# Side-chain swaps in a nanobody against bacterial RNA polymerase

The target is bacterial RNA polymerase, possibly just one domain of it: MTKQESAALNMAKFIRAQSLLLLEKLDVLDLDEEATTCEQLHEAAETLYRRLETRFNDEEHQSDKSG

The starting binder is a 126-residue nanobody: QVQLQESGGGLVQPGGSLRLSCAASGFTFSEYRMYWVRQAPEKGLEWVSTINESGNKKYYKDSVKGRFTVSRDNAKNTLYLQMNSLKPEDAAQYYCAKNPGSDYPYGSLEELFAYRGQGTQVTVSS

Backbone model:
Amino acid sequence: MTKQESAALNMAKFIRAQSLLLLEKLDVLDLDEEATTCEQLHEAAETLYRRLETRFNDEEHQSDKSG
Amino acid sequence: QVQLQESGGGLVQPGGSLRLSCAASGFTFSEYRMYWVRQAPEKGLEWVSTINESGNKKYYKDSVKGRFTVSRDNAKNTLYLQMNSLKPEDAAQYYCAKNPGSDYPYGSLEELFAYRGQGTQVTVSS
């Protein structure tokens, strides 16, 4: 995995964690509609992280085979 | 001091049900929102559900909505997860967790859920 790929994956991990913290804050403030949006935001962050993880692992696997 | 002990996992057929329990001690359970997280070998740590201190607000990852129900009994210091209509994708080690109580941002789910028990294994046959 390249340095640029690692940086993107780490940023995706960070965003995923922050969406749950934001959900906590919105819940404490009784902002139900915004909390629902934040649940959706976390789901999108999870999906993005999983897609990047799969893509970068497939590159490593293909590189071994092509060598 | 902080102790979380998960139980209730096991082997179940697709479509089956399990109820997980988490016994808490070493902190004032009723003052903390609680989380269920899970870890499968290929996916790492994943958020499943959150319940607030009183238990009147609950949040779920999209893929478990309508199938899982989080609840708590503050008099017994116990957190629960009722899992219905289980799928092979739900197979994982399940952990109950609390955040450390800091307002600082965390860089990862591993940091956010640093206080968790040993976990209980859920296996779905197929």

The site is mostly helical. The target's Ala17, Leu20, Leu21 and Leu23 offer a nonpolar surface beside the acidic Glu24, Asp27, Asp30 and Asp32. The binder meets it with its framework and three variable loops, CDR1, CDR2 and CDR3.

All structures and binding effects here are computed predictions, not measurements. Numbering runs sequentially along each chain and follows no antibody scheme.

## Lysine 57 to arginine, tyrosine 59 to glutamate, tyrosine 106 to tryptophan

Predicted affinity after these swaps is lower than at the start. In the starting CDR2, Lys57 forms salt bridges with target Asp27, Asp30 and Asp32, while Tyr59 lies against Leu23, Asp27, Ala35 and Glu39. Glutamate may be repelled by those acids, but the mutant has no reliable pose to check.

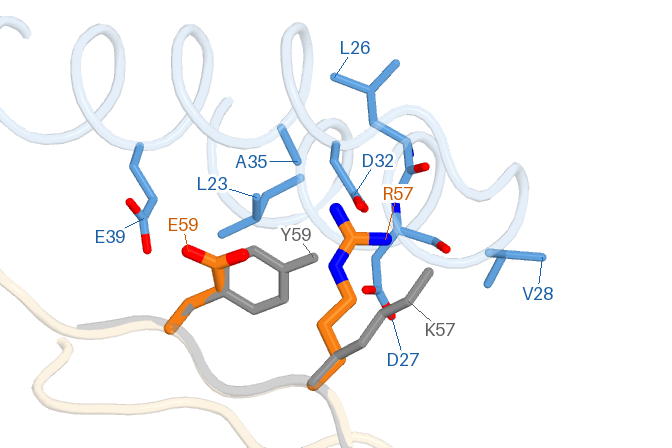
Tyrosine 59 to glutamate and lysine 57 to arginine, overlaid on the earlier pose, with old side chains gray, new ones orange and target residues, including Asp27, Asp32 and Glu39, blue. Only one of the repeated predictions is pictured each time, with dashes for its possible hydrogen bonds; only those that persist from model to model count as bonds in the text.

## Proline 105 to tyrosine, phenylalanine 113 to valine

These CDR3 swaps leave the nanobody binding about as well in the model. Tyr105 gains packing against target Phe14, while Val113 loses phenylalanine's contact with target Leu20. Gain and loss may cancel, and the starting design stays.

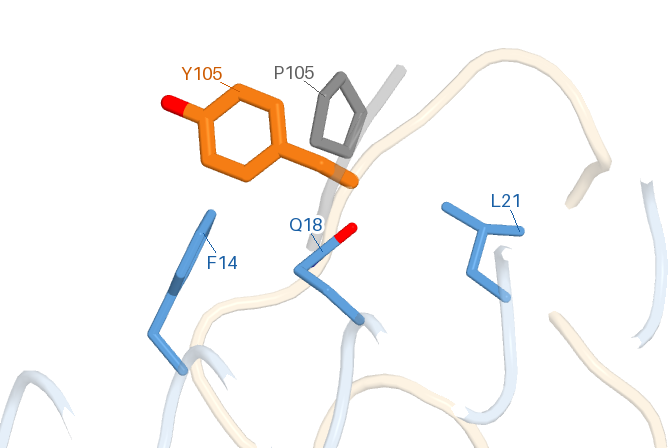
Proline 105 to tyrosine, near target Phe14, Gln18 and Leu21.

## Lysine 57 to histidine, tyrosine 106 to valine

With these swaps, binding is expected to improve. His57 hydrogen-bonds to target Asp27 but gives up lysine's salt bridges. Val106 keeps the backbone hydrogen bond to target Gln18 and loses the packing on Leu21. The binder's Pro105 now rests on target Phe14, though the contacts do not clearly explain the gain. This becomes the best design so far.

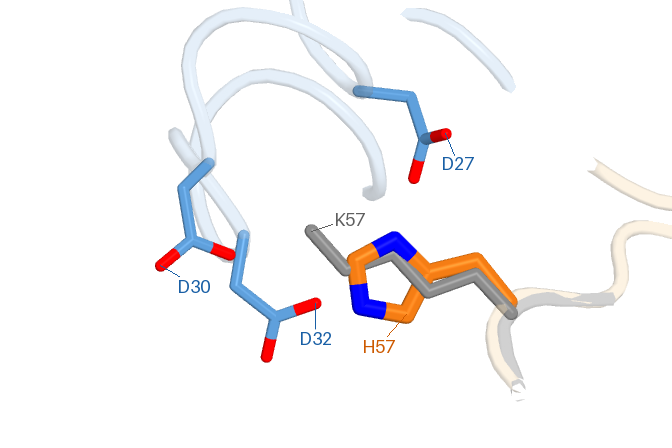
Lysine 57 to histidine, near target Asp27, Asp30 and Asp32.

## Tyrosine 35 to arginine, leucine 109 to valine, phenylalanine 113 to aspartate

The predicted effect on binding is strongly negative. Beforehand, Tyr35 in CDR1 hydrogen-bonds to target Glu24, and Leu109 and Phe113 in CDR3 cover target Arg16, Ala17 and Leu20. The mutant cannot be placed reliably, but burying a charge against leucine is one plausible cost.

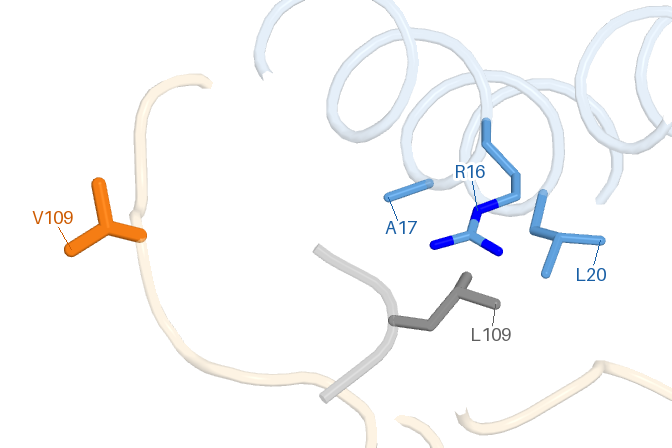
Leucine 109 to valine, overlaid on the earlier pose near target Arg16, Ala17 and Leu20.

## Arginine 33 to leucine, asparagine 99 to aspartate, leucine 109 to aspartate

Relative to the best design so far, modelled binding deteriorates sharply. In that design, target Glu24 takes a salt bridge from the binder's Arg33 and a hydrogen bond from its Asn99. The mutant's pose is uncertain, but Asp99 would probably face a like charge, and Asp109 would replace a nonpolar contact.

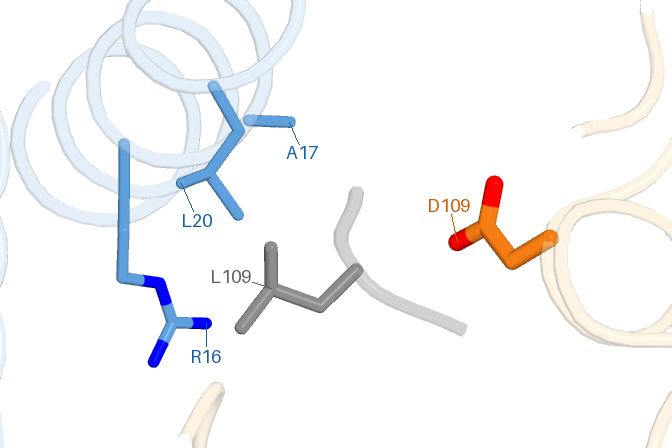
Leucine 109 to aspartate, overlaid on the earlier pose near target Arg16, Ala17 and Leu20.

## Tyrosine 35 to asparagine, leucine 112 to proline

For this mutant, association is predicted to be strongly disfavored, and no dependable pose emerges. Leu112 in CDR3 normally sits against target Leu20 and Leu21. Proline may distort that loop, while Asn35 may be too short to reach target Glu24.

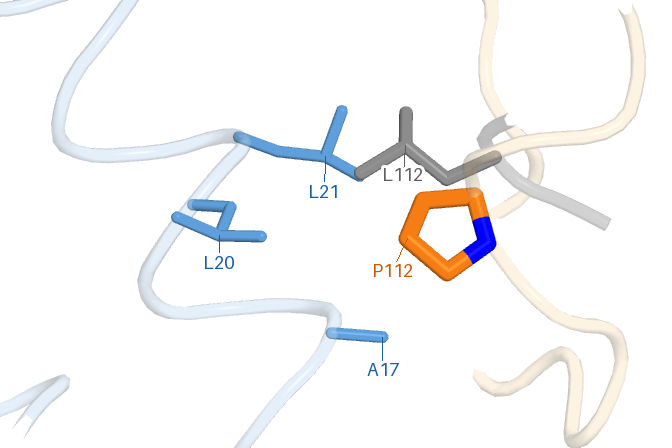
Leucine 112 to proline, near target Ala17, Leu20 and Leu21.

## Tyrosine 35 to lysine, leucine 112 to phenylalanine

Computed affinity turns out much lower. In principle, Lys35 could pair with target Glu24 and Phe112 could cover the target's leucines, yet the model finds no convincing arrangement. Shape may matter here as well as charge and hydrophobicity.

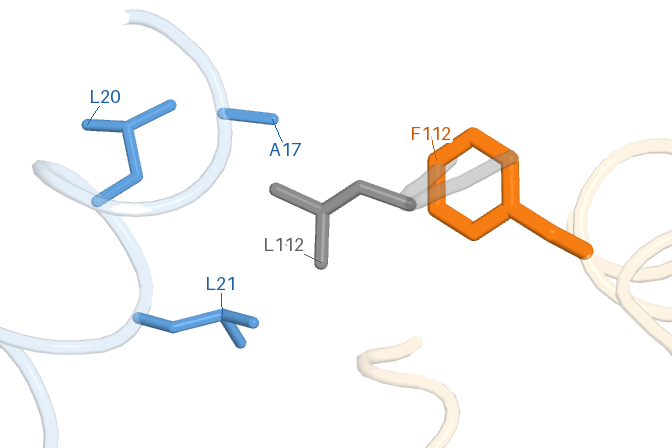
Leucine 112 to phenylalanine, overlaid on the earlier pose near target Ala17, Leu20 and Leu21.

## Tyrosine 35 to leucine, tyrosine 59 to valine, leucine 112 to phenylalanine

These swaps are predicted to make the nanobody bind far worse. They remove the tyrosine hydroxyls suited to hydrogen bonding with target Glu24 and Asp27, and Val59 offers much less surface than a ring. With the pose unresolved, no single swap can take the blame.

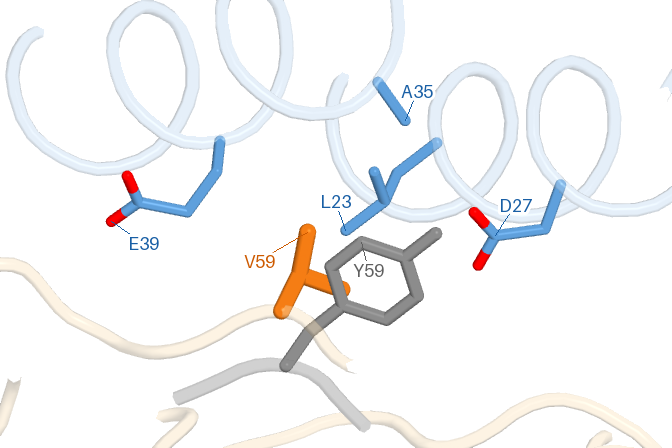
Tyrosine 59 to valine, near target Leu23, Asp27, Ala35 and Glu39.

## Arginine 33 to phenylalanine, histidine 57 to lysine, valine 106 to tyrosine

With these swaps, binding is expected to improve greatly. Phe33 in CDR1 trades a salt bridge for packing across target Glu24, Asp27 and Val28, and the binder's Asn52 gains a hydrogen bond to that aspartate. Lys57 again pairs with target Asp30 and Asp32, and Tyr106 returns to target Leu21.

This becomes the best design so far. Two swaps simply restore starting residues, so its advantage over the start belongs to Phe33. Even acidic side chains have carbon stems on which a ring can rest.

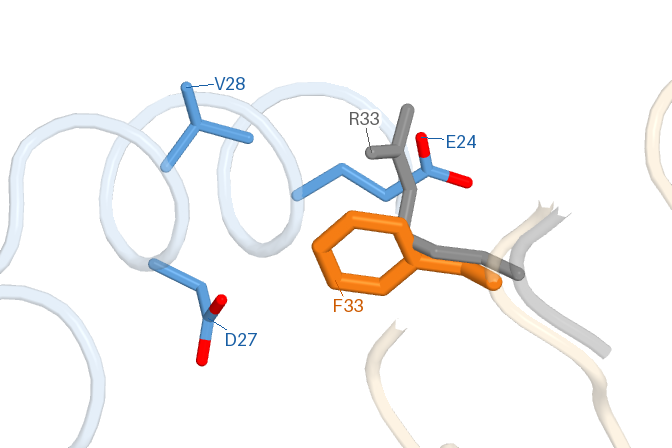
Arginine 33 to phenylalanine, near target Glu24, Asp27 and Val28.

## Tyrosine 59 to isoleucine, leucine 112 to isoleucine

The computed effect is strongly negative, with no trustworthy pose. Ile59 cannot reproduce tyrosine's hydrogen bond to target Asp27. Ile112 branches closer to the backbone than leucine, which may spoil the fit against target Ala17, Leu20 and Leu21.

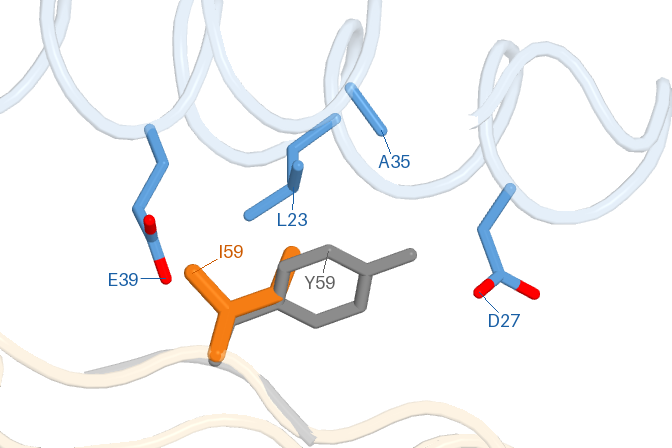
Tyrosine 59 to isoleucine, overlaid on the earlier pose near target Leu23, Asp27 and Glu39.

## Phenylalanine 33 to asparagine, lysine 57 to arginine

Against the best design so far, predicted binding falls steeply. Asn33 still touches target Glu24 but misses Asp27 and Val28. Arg57 forms salt bridges with target Asp27 and Asp30, losing lysine's bridge to Asp32 and its packing on Asp27. Thinner packing at both positions may explain the drop.

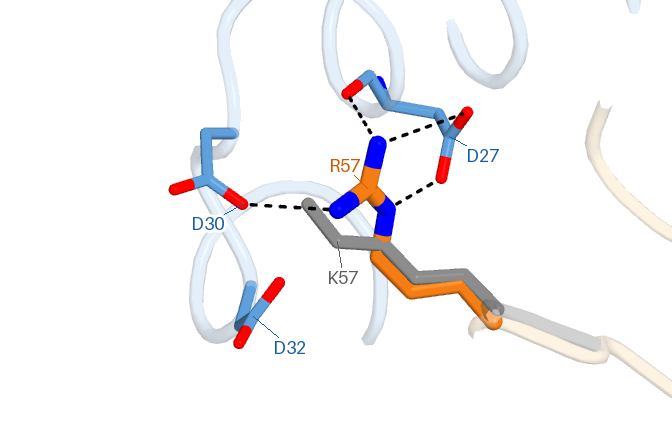
Lysine 57 to arginine, near target Asp27, Asp30 and Asp32.

## Phenylalanine 33 to methionine, asparagine 52 to arginine, leucine 109 to phenylalanine

This mutant's association is strongly disfavored in the model. Arg52 adds salt bridges to target Asp27 and Asp30, and Phe109 extends to target Leu20 and His42. However, Met33 misses target Val28, and the binder's Lys57 stops packing against target Asp27. The added contacts apparently fail to repay the losses, or bring crowding of their own.

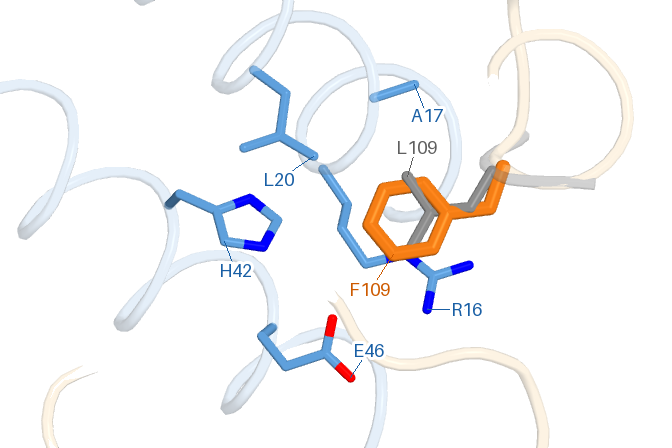
Leucine 109 to phenylalanine, near target Arg16, Ala17, Leu20 and His42.

## Phenylalanine 33 to arginine, proline 105 to isoleucine

Predicted affinity comes out much lower. Ile105 touches target Phe14 as proline does. Arg33 forms a salt bridge with target Asp27 but gives up the ring's packing there and on Val28, and the binder's Asn52 loses its hold on that aspartate. This agrees with the earlier preference for phenylalanine over arginine.

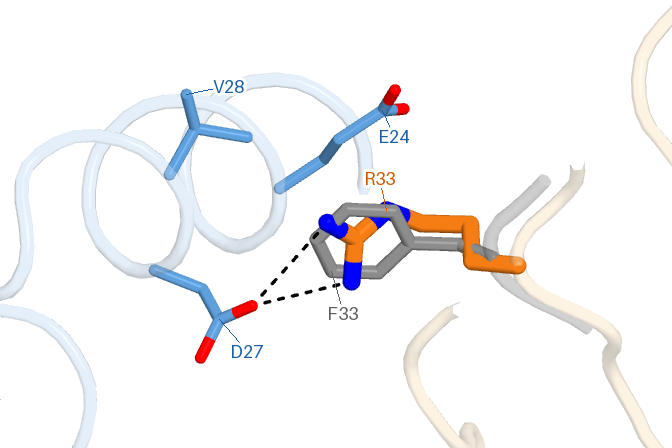
Phenylalanine 33 to arginine, near target Glu24, Asp27 and Val28.

## Tyrosine 59 to methionine, leucine 112 to tryptophan

These swaps make modelled binding far worse and leave the pose in doubt. Met59 has no hydroxyl to offer target Asp27, and Trp112 may be too bulky for leucine's place against target Leu20 and Leu21.

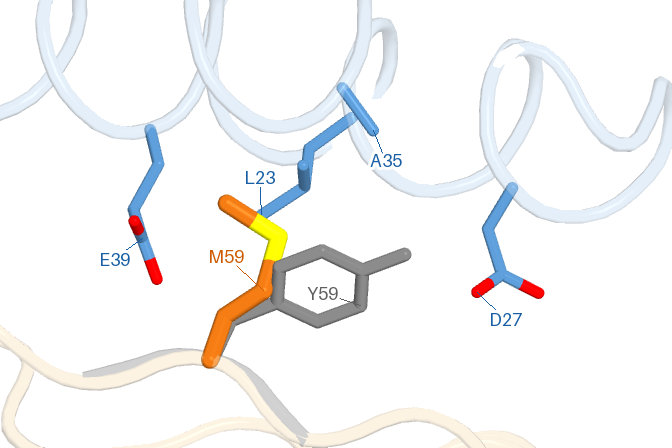
Tyrosine 59 to methionine, overlaid on the earlier pose near target Leu23, Asp27 and Glu39.

## Tyrosine 32 to threonine, phenylalanine 33 to glutamine

With this pair, binding is expected to stay about the same. Binder position 32 makes no lasting target contact either way. Gln33 loses packing on target Asp27 and Val28 but stays against Glu24 and hydrogen-bonds to its backbone, which may compensate. A ring therefore seems not to be the only option, though neither swap is kept.

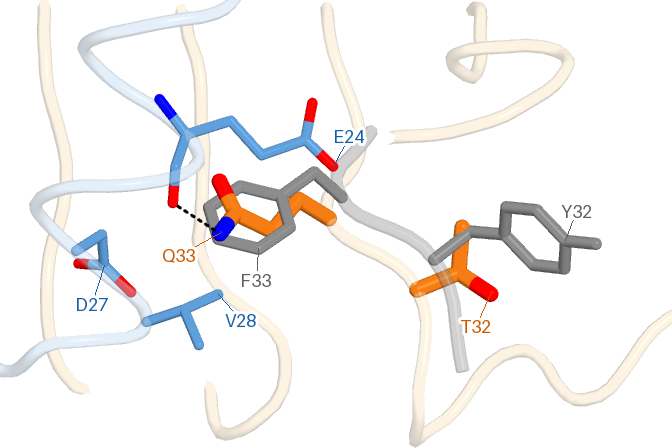
Phenylalanine 33 to glutamine and tyrosine 32 to threonine, with target Glu24, Asp27 and Val28.

## Glutamate 53 to proline, tyrosine 104 to glycine

The predicted effect on binding is positive. Neither original residue contacts the target steadily, nor does Pro53 in CDR2, and Gly104 in CDR3 only grazes target Leu21. The binder's Tyr35 gains packing on target Leu20, but direct contacts explain little. Shedding a negative charge near an acidic target may help, as may altered loop shapes. Both swaps enter the best design so far.

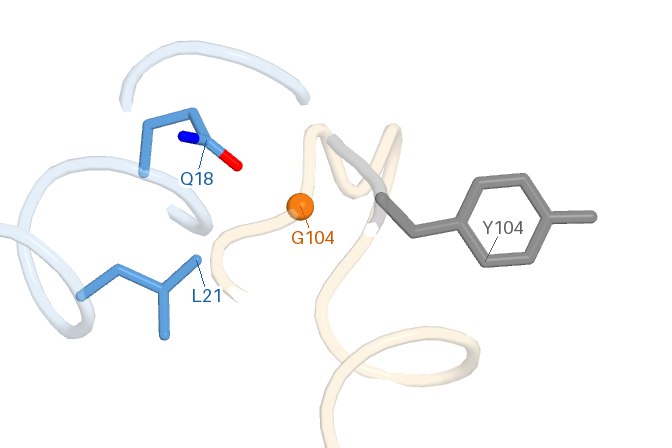
Tyrosine 104 to glycine, near target Gln18 and Leu21.

## Tyrosine 59 to leucine, glycine 107 to glutamine

Compared with the best design so far, computed binding deteriorates badly. Leu59 retains only target Leu23, losing Asp27, Ala35 and Glu39, and the binder's neighboring Tyr60 loses its backbone hydrogen bond to that glutamate. Gln107 picks up target Phe14, seemingly too little to compensate.

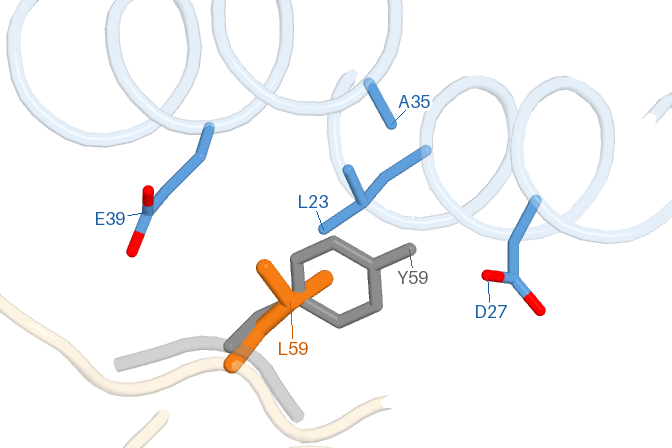
Tyrosine 59 to leucine, near target Leu23, Asp27, Ala35 and Glu39.

## Serine 108 to threonine, leucine 109 to valine

Association is predicted to be less favorable for this mutant. Thr108, like serine, only brushes the target, and Val109 keeps leucine's contacts with target Arg16 and Ala17. The binder's Tyr35 loses its packing on target Leu20, hinting at a small shift, but the cause is unclear. Neither swap is kept.

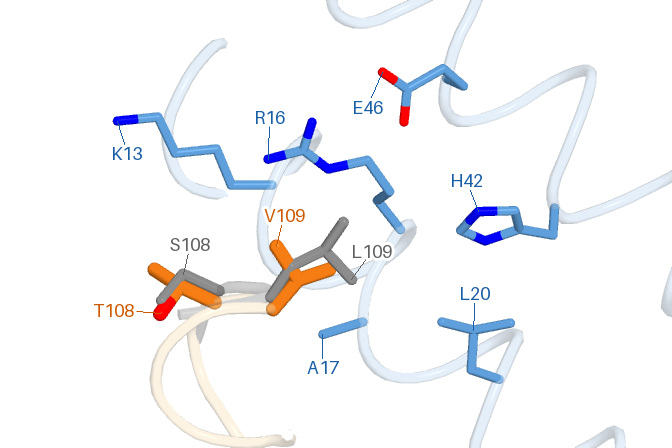
Leucine 109 to valine and serine 108 to threonine, near target Lys13, Arg16, Ala17 and Leu20.

## The final design and what the target favors

The best design overall carries arginine 33 to phenylalanine, glutamate 53 to proline and tyrosine 104 to glycine, and is predicted to bind far better than the start.

Its sequence is: QVQLQESGGGLVQPGGSLRLSCAASGFTFSEYFMYWVRQAPEKGLEWVSTINPSGNKKYYKDSVKGRFTVSRDNAKNTLYLQMNSLKPEDAAQYYCAKNPGSDGPYGSLEELFAYRGQGTQVTVSS

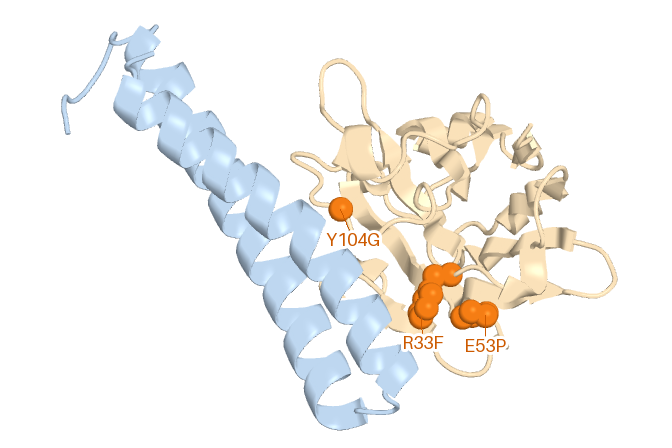
The final complex, with the target pale blue, the binder pale orange and side chains that differ from the start as orange spheres.

The predictions favor a binder that covers the target's nonpolar stretch with well-fitted side chains. In CDR3, Leu112 and Phe113 meet target Leu20, Leu112 and Tyr106 meet target Leu21, and Leu109 meets target Arg16 and Ala17. Framework Trp47 adds packing on target Leu20 and His42.

At the acidic patch, they favor packing combined with hydrogen bonds: Tyr35 and Asn99 for target Glu24, and Tyr59 and Asn52 for target Asp27. Binder position 33 does better with phenylalanine than arginine, and glutamine is comparable when accompanied by Thr32. Positive charge has a place at Lys57, which reaches target Asp30 and Asp32. The binder's Pro53 and Gly104 are favored as a pair, despite scarcely contacting the target.

The predictions argue against placing acids opposite the acidic or nonpolar patches, and against adding arginine merely for salt bridges. Every mutant that replaces the binder's Tyr35, Tyr59, Leu109 or Leu112 fares worse in the model. Those swaps always come with others, so their individual costs are unknown, but keeping these residues is the best-supported choice.